Target, a DUF1311 domain-containing protein from Rhizobiaceae: MSESTAATRALIFALLAAPLLAGAQTAHAASFDCNKPDLAADEQAICQTPALNDMDVKMVTTFDLLSGLLAMGARGSLQDQQIAWLTKRGECGADLDCLTTAYVARMADLAKVYDGLQRPQ

Starting binder, a nanobody of 117 residues: QVQLVESGGGLVQSGDSLRLSCTASGRSISKYNMGWYRQAPGKRRELVADISSKRYIYYADSVKGRFTISRDNTKDTVYLQMNSLKPEDTAVYYCNARDPATREDYWGKGTQVTVSS

Predicted complex (target, then binder):
Amino acid sequence: MSESTAATRALIFALLAAPLLAGAQTAHAASFDCNKPDLAADEQAICQTPALNDMDVKMVTTFDLLSGLLAMGARGSLQDQQIAWLTKRGECGADLDCLTTAYVARMADLAKVYDGLQRPQ
Amino acid sequence: QVQLVESGGGLVQSGDSLRLSCTASGRSISKYNMGWYRQAPGKRRELVADISSKRYIYYADSVKGRFTISRDNTKDTVYLQMNSLKPEDTAVYYCNARDPATREDYWGKGTQVTVSS
């Protein structure tokens, strides 16, 4: 299972989702297109590593669902948290352990947001 | 605004070494991820090496073991030491500064590296 095989699969998915990714490229808190020019080091590592790619898809899906469930003020806070987290991910460069830790931490934070919707009665 | 100026390119023979430099002005490079990209005629621009603001380092497989990236934040300069150059390394080399917070890119104008066989 080579790194190039993961990148090839990511390119196929990116082509199938082209309309959505065009809109997402203007957003601060969205996943990215593995087929775009000039991938950064963290993006290249994510596209080439199936486990990281899977975590990115899961993270974006969870973020989008929560964003649709939250009221305007809480949604704004979630978006600010996403921007801050993307900064931390970018600072990892292509370091796989740093990236993995960042995704695990983000998924835990998103889970806390979800638990808040269900629990504080 | 960040302005990036590359230097150190040129024509060399296969097996030679070159050192590229990229000096930033306008702002300190300390918060930026700094990278070298290259573009050969008719090809897409590709990432060659990157050094993050936290000093995590990446090399493309095609250059690993031959190229070394480093940064000197006190001089606002990033370097690419290129050893054992091959004709396949012939390209325009661009310096890039990327703000991990805003994801905004700044690009130099590039420096030509030509490796004859």
């Amino acid at each position: 299972m080579s790194e190039s095989t993961a990148a090839t699969r990511a390119l196929i998915f990116a082509l199938l989702a082209a309309p959505l990714l065009a809109g997402a490229q203007t957003a601060h808190a969205a996943s990215f297109d593995c087929n775009k020019p000039d991938l950064a080091a963290d993006e290249q590592a994510i596209c080439q590593t199936p486990a990281l790619n899977d975590m990115d898809v899961k993270m974006v899906t969870t973020f989008d669902l929560l964003s649709g469930l939250l009221a305007m003020g809480a949604r704004g806070s979630l978006q600010d948290q996403q921007i801050a987290w993307l900064t931390k991910r970018g600072e990892c460069g292509a370091d796989l352990d740093c990236l993995t830790t960042a995704y695990v931490a983000r998924m835990a934070d998103l889970a806390k947001v979800y638990d808040g919707l269900q629990r504080p009665q | 605004q960040v302005q990036l100026v590359e230097s150190g390119g040129g024509l060399v023979q296969s097996g030679d070494s070159l050192r590229l430099s990229c000096t930033a002005s306008g702002r300190s490079i300390s918060k930026y991820n700094m990278g070298w990209y290259r573009q050969a005629p008719g090809k897409r621009r590709e990432l060659v090496a990157d050094i993050s603001s936290k000093r995590y380092i990446y090399y493309a497989d095609s250059v690993k073991g031959r190229f070394t990236i480093s940064r000197d934040n006190t001089k606002d300069t990033v370097y690419l030491q290129m050893n054992s150059l091959k004709p396949e390394d012939t390209a325009v080399y661009y310096c890039n500064a990327r703000d991990p917070a805003t994801r905004e890119d700044y690009w130099g104008k590039g420096t030509q590296v030509t490796v004859s066989s």

The site combines a target loop, Cys34 to Ala40, and the helix that follows it with a second segment running from Thr87 to Cys98. In the starting model, the binder's framework lies against the first region, CDR1 meets the second, and CDR2 and CDR3 reach both. Residues are numbered sequentially along each chain, not by an antibody scheme.

All structures and binding changes described here are computational predictions, not experimental observations. Each variant is made from the parent sequence, meaning the best design so far, and replaces it only if predicted to bind better. Changes are always in the binder.

In the Lys54 to Tyr variant, predicted recognition of the target is far poorer than in the parent sequence. Lys54, in CDR2, packs against the target's Glu91, whereas the variant has no reliable bound model. A bulky, neutral ring is probably a poor substitute for a flexible, positive side chain beside this acidic residue.

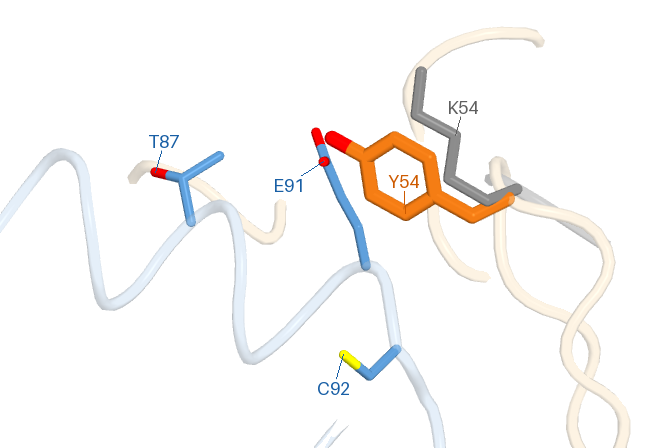
Lys54 to Tyr, laid onto the parent's pose near target Thr87, Glu91 and Cys92, with the old side chain gray, the new one orange and target residues blue. Dashes in these pictures mark polar contacts in a single prediction; the text goes by what most predictions agree on, which may be fewer bonds.

The effect of Arg98 to Ser on computed binding is strongly detrimental. Arg98, in CDR3, hydrogen-bonds to the backbone of target Asp38 and packs against Ala40. The serine variant cannot be placed with confidence, plausibly because so short a side chain cannot reach this loop and brings no positive charge to its acidic surroundings.

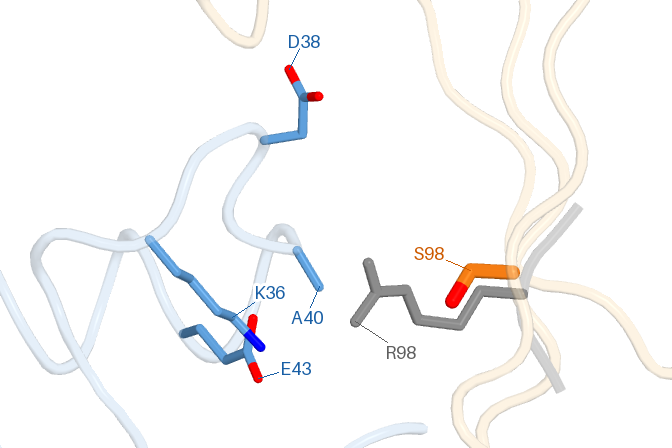
Arg98 to Ser, with target Lys36, Asp38, Ala40 and Glu43.

Consider Ser52 to Gly, Tyr58 to Thr and Arg98 to Tyr, which together greatly worsen predicted binding. In the parent, Ser52 of CDR2 hydrogen-bonds to the backbone of target Glu91, and Tyr58, also in CDR2, rests on target Ala41 and Ala94. The variant gives up that serine hydroxyl, that ring and the arginine at once. Its placement is uncertain, and the loss cannot be assigned to one change.

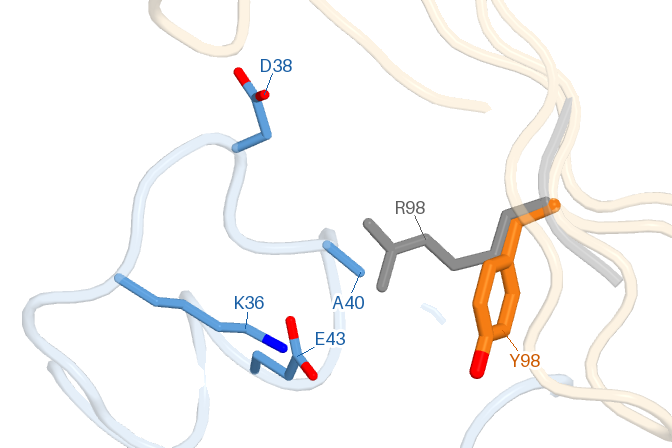
Arg98 to Tyr, laid onto the parent's pose, with target Lys36, Asp38, Ala40 and Glu43.

In the Arg98 to Phe variant, modelled recognition is much weaker than in the parent, and no dependable complex emerges. Phenylalanine restores the bulk that serine lacks, but its side chain has no charge and cannot hydrogen-bond to the backbone of target Asp38. Size alone therefore seems insufficient here.

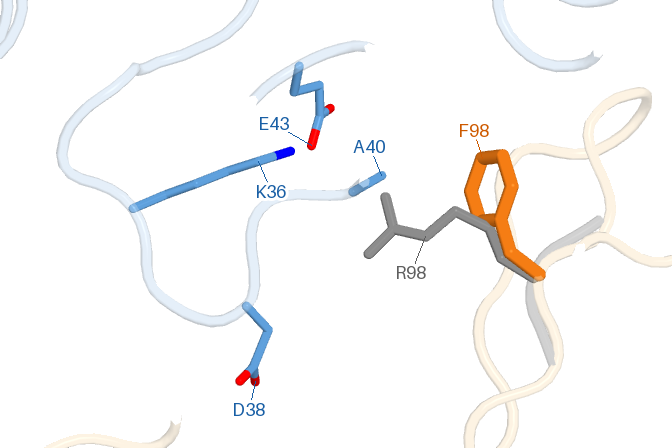
Arg98 to Phe, with target Lys36, Asp38, Ala40 and Glu43.

The combined effect of Asn33 to Gly, Tyr56 to Arg and Pro100 to Ile on predicted binding is highly unfavorable. Asn33, in CDR1, hydrogen-bonds to the backbone of target Gly90. Tyr56, in CDR2, covers target Cys92, Asp95 and Cys98, while Pro100, in CDR3, sits against target Thr87, Gly90 and Glu91. All three changes thus disturb the same target segment, and without a trustworthy pose their contributions cannot be separated.

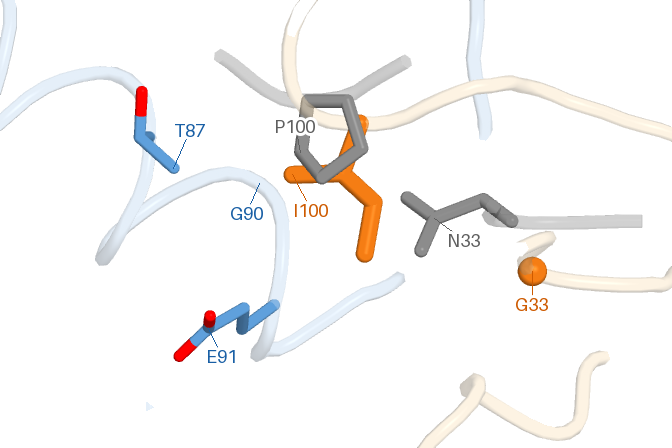
Pro100 to Ile and Asn33 to Gly, with target Thr87, Gly90 and Glu91.

Consider Lys54 to Ser, which tends to worsen computed binding. Where lysine packs against target Glu91, serine only grazes it. The penalty is smaller than with tyrosine, suggesting that both replacements miss the lysine's long, positive side chain but that a small residue is easier to accommodate.

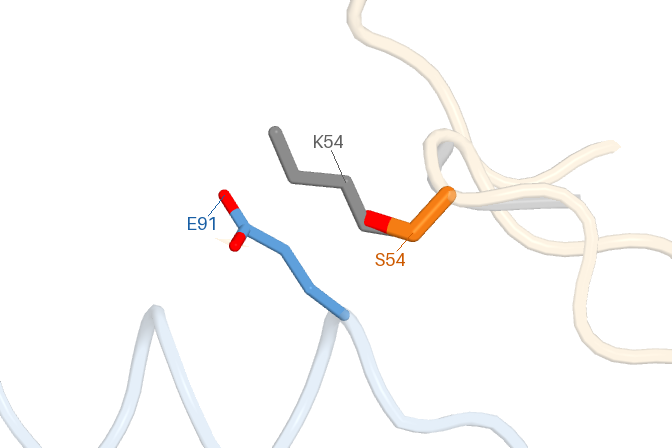
Lys54 to Ser, with target Glu91.

In the variant combining Ser53 to Asp, Tyr56 to Asn and Arg98 to Tyr, predicted recognition falls far below that of the parent. Ser53, in CDR2, makes only marginal contact with target Glu91, and aspartate there could bring like charges together. The variant also loses the Tyr56 ring and the Arg98 side chain that reaches target Asp38. No convincing pose is found, and any of these changes could contribute.

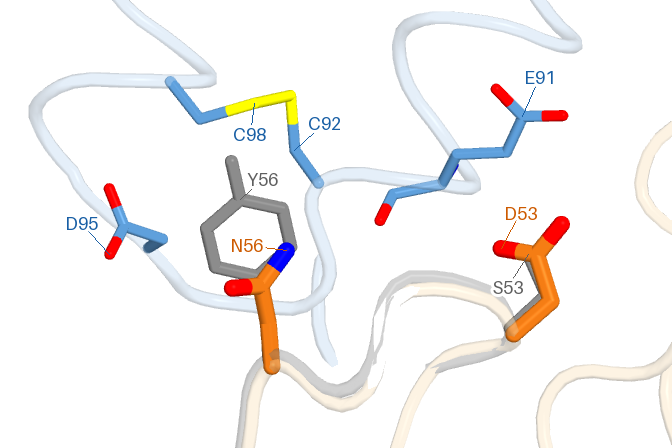
Tyr56 to Asn and Ser53 to Asp, laid onto the parent's pose, with target Glu91, Cys92, Asp95 and Cys98.

The effect of Tyr56 to Gln on modelled binding is severely detrimental, and the binder's position becomes uncertain. Tyrosine lays a broad, flat surface over target Cys92, Asp95 and Cys98. Cysteine sulfur packs well against aromatic rings, and a narrower, flexible amide probably cannot cover the patch in the same way.

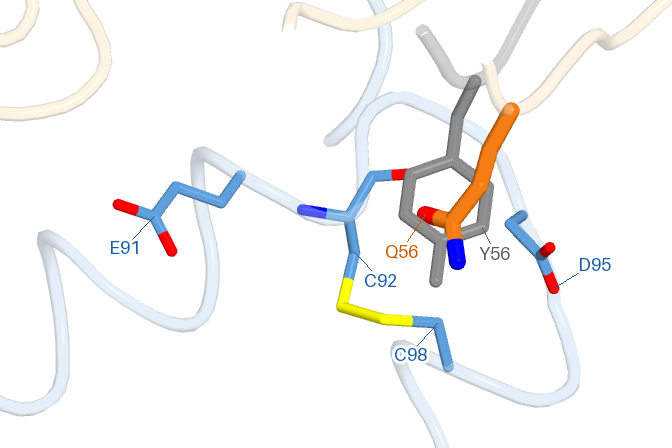
Tyr56 to Gln, with target Glu91, Cys92, Asp95 and Cys98.

Consider Asp50 to Asn, Ser52 to Gly and Pro100 to Leu, which jointly weaken predicted binding by a wide margin. Asp50, in CDR2, packs against target Ala41 in the parent. The changes neutralize this residue, remove the Ser52 hydroxyl next to target Glu91 and put a larger side chain beside target Thr87 and Gly90. The resulting model is too uncertain to show which matters most.

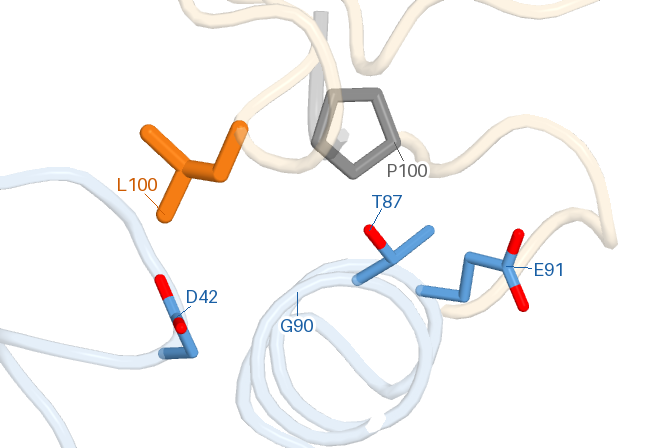
Pro100 to Leu, laid onto the parent's pose, with target Asp42, Thr87, Gly90 and Glu91.

In the Tyr56 to Lys variant, computed recognition is far poorer than in the parent, with no well-defined binding mode. Lysine might in principle pair with target Asp95, but it fares poorly, as glutamine does. Covering target Cys92 and Cys98 with a ring appears to matter more than offering a complementary charge.

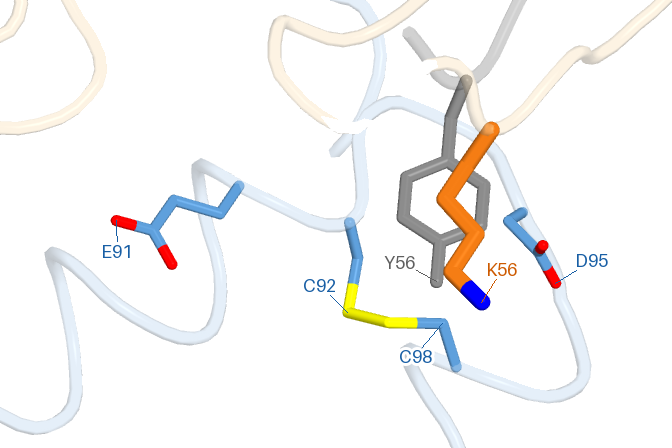
Tyr56 to Lys, with target Glu91, Cys92, Asp95 and Cys98.

The effect of Asn33 to Asp on predicted binding is strongly unfavorable, and no reliable complex is obtained. Aspartate keeps the shape of asparagine but lacks the amide that can donate a hydrogen bond to the backbone of target Gly90. Its negative charge near target Glu91 may add to the cost.

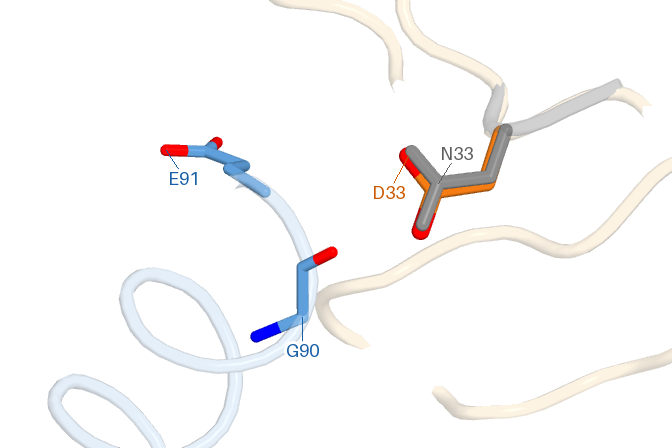
Asn33 to Asp, laid onto the parent's pose, with target Gly90 and Glu91.

Consider Arg98 to Tyr on its own, which sharply worsens modelled binding. The variant has no secure pose, so the tyrosine hydroxyl does not appear to replace arginine's bond to the backbone of target Asp38. As with serine and phenylalanine, the likely deficit is a long, positively charged donor. This change could by itself account for the losses in the combinations that contain it.

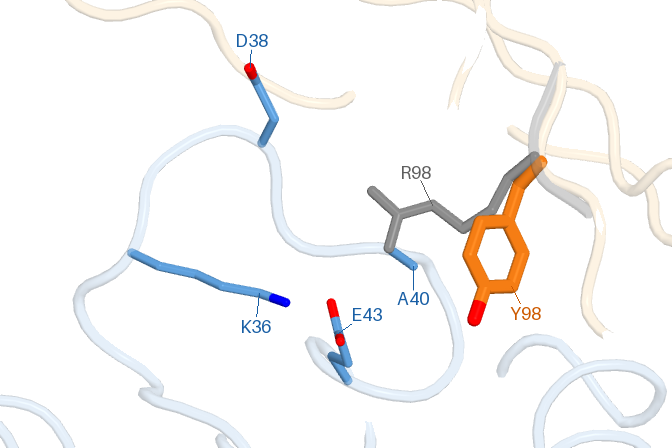
Arg98 to Tyr, laid onto the parent's pose, with target Lys36, Asp38, Ala40 and Glu43.

In the variant carrying Asp50 to Tyr, Tyr56 to Phe and Arg103 to Pro, predicted recognition is much poorer than in the parent. Removing Arg103, in CDR3, should relieve a like-charge approach to target Arg89, but proline may distort the loop, and a ring at position 50 may crowd target Ala41. Because the pose is unresolved and the changes come together, whether phenylalanine can stand in for Tyr56 remains open.

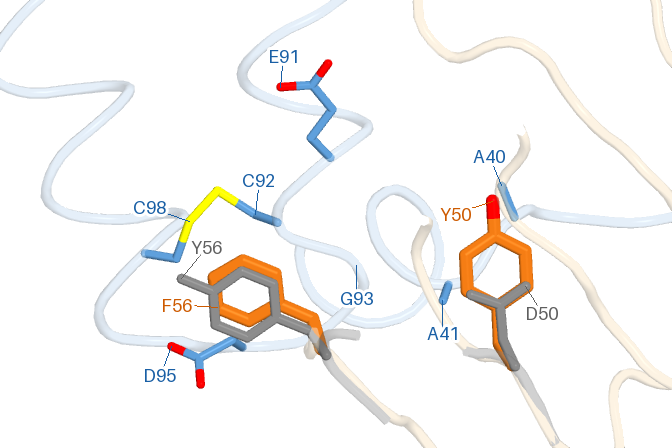
Tyr56 to Phe and Asp50 to Tyr, laid onto the parent's pose, with target Ala40, Ala41, Glu91, Cys92, Gly93, Asp95 and Cys98.

The effect of Pro100 to Val on computed binding is favorable. Proline packs against target Thr87, Gly90 and Glu91, whereas valine keeps only the Glu91 contact, so the contacts do not explain the gain. Both side chains are compact and nonpolar. This variant becomes the parent sequence.

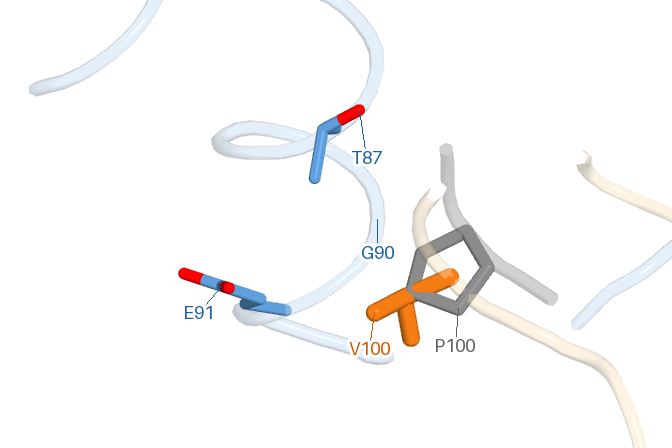
Pro100 to Val, with target Thr87, Gly90 and Glu91.

Consider Tyr58 to Gly, which tends to improve predicted binding. In the current parent, Tyr58 hydrogen-bonds to target Gln44 and packs against Ala94, while glycine merely brushes Ala94 and Asp95. The surrounding interface also rearranges. The backbone of binder Leu47, in the framework, now bonds to Gln44, and binder Asp50 gains packing against target Gly93. Framework Tyr37 moves its hydrogen bond from the backbone of target Leu39 to that of Ala41.

Binder Lys54 loses its packing on target Glu91, and binder Arg98 loses a salt bridge it makes with target Glu43 in this parent. Removing the ring may nonetheless let the two surfaces settle together more comfortably. Gly58 is carried forward with Val100.

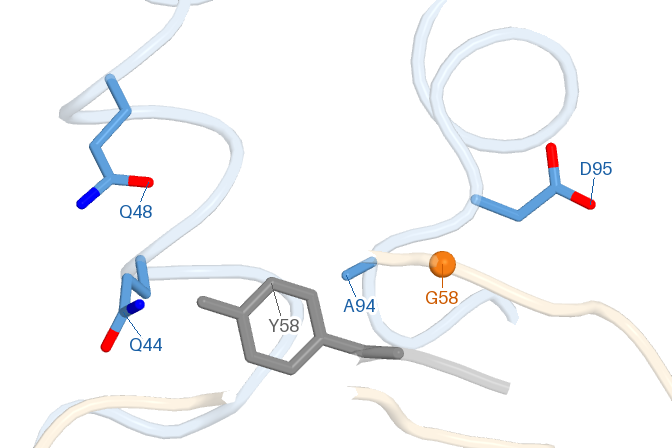
Tyr58 to Gly, with target Gln44, Gln48, Ala94 and Asp95.

In the variant with Ser52 to Thr, Val100 to Pro and Asp105 to Asn, predicted recognition is improved over the parent. Thr52 keeps the hydrogen bond to the backbone of target Glu91 and also packs against that residue, plausibly through its extra methyl group. Valine, which in the Gly58 parent contacts target Thr87, Gly90 and Glu91, gives way to the original proline, which contacts the latter two. Position 105, in CDR3, has no persistent target contact with either side chain. No single change can be credited, and all three enter the parent sequence.

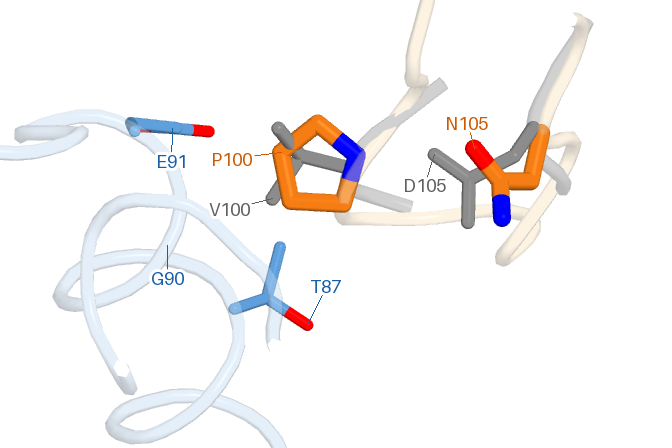
Val100 to Pro and Asp105 to Asn, with target Thr87, Gly90 and Glu91.

The effect of Asp50 to Asn on modelled binding is detrimental. Asp50 now packs against target Ala41, Gly93 and Ala94 and hydrogen-bonds to the Ala94 backbone. Asparagine keeps that bond and the Ala41 contact but loses the other packing. Binder Tyr37 regains its bond to the backbone of target Leu39, while binder Thr52 loses both its bond and its packing with target Glu91. The carboxylate may therefore help hold CDR2 in position, and Asp50 is retained.

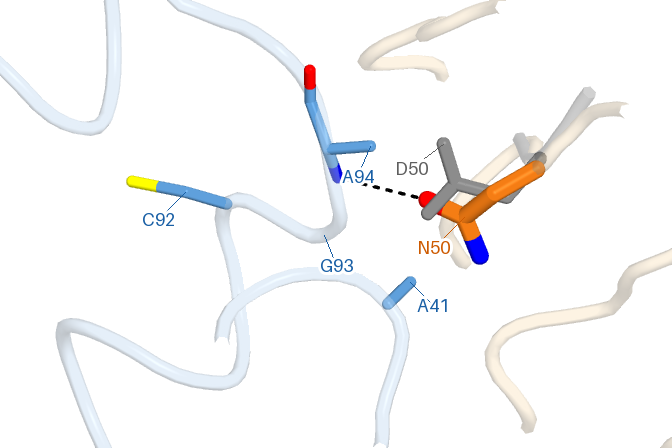
Asp50 to Asn, with target Ala41, Cys92, Gly93 and Ala94.

Consider Asn33 to Ser, which tends to weaken predicted binding. The hydrogen bond to the backbone of target Gly90 disappears, leaving serine without a lasting contact, and binder Thr52 again loses its hold on target Glu91. Serine is probably too short, and aspartate unable to donate the bond, which suggests that this position needs both reach and a donor. The parent sequence is kept.

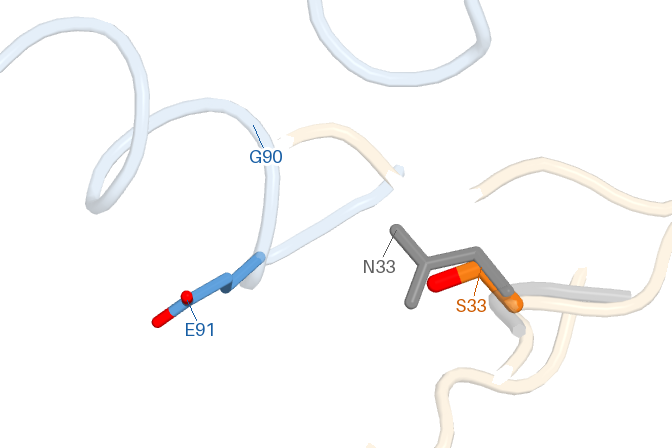
Asn33 to Ser, with target Gly90 and Glu91.

The best design overall differs from the start by Ser52 to Thr, Tyr58 to Gly and Asp105 to Asn, with position 100 back at proline. It has a confidently modelled interface and is predicted to bind far better than the starting nanobody.

Final sequence: QVQLVESGGGLVQSGDSLRLSCTASGRSISKYNMGWYRQAPGKRRELVADITSKRYIGYADSVKGRFTISRDNTKDTVYLQMNSLKPEDTAVYYCNARDPATRENYWGKGTQVTVSS

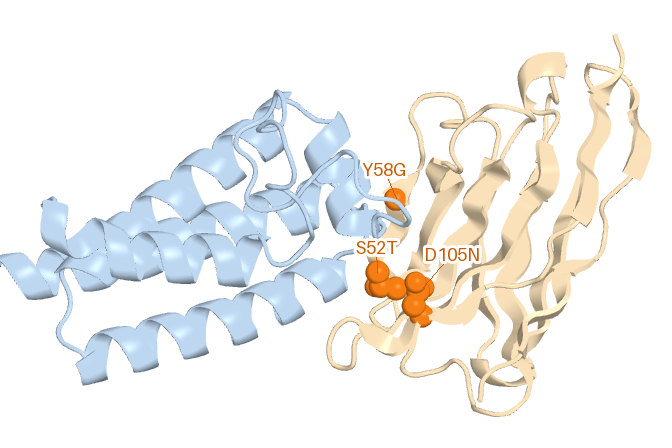
The whole final complex, with the target pale blue, the binder pale orange and side chains that differ from the start as orange spheres.

For this target, the predictions favor a binder that hydrogen-bonds to exposed backbone along Gly90 to Ala94. Binder Asn33 supplies an amide for Gly90, Thr52 a small hydroxyl side chain for Glu91, and Asp50 a carboxylate for Ala94. Beside these, they favor an aromatic ring at binder position 56 over target Cys92 and Cys98, and long, positive side chains at positions 54 and 98. In the final model, Lys54 forms a salt bridge with target Glu91 and Arg98 packs against target Ala40. Position 100 accepts a compact, nonpolar proline or valine, and glycine is preferred to tyrosine at position 58.

The framework, never varied here, completes the modelled interface. Binder Arg44 bonds to the backbone of target Asn35 and Lys36, Tyr37 bonds to that of Ala41, and Leu47 lies against Ala41 and Gln44. The predictions argue against small or aromatic replacements for Lys54 and Arg98, flexible polar replacements for Tyr56, shortening Asn33, and exchanging amide and acid at positions 33 or 50.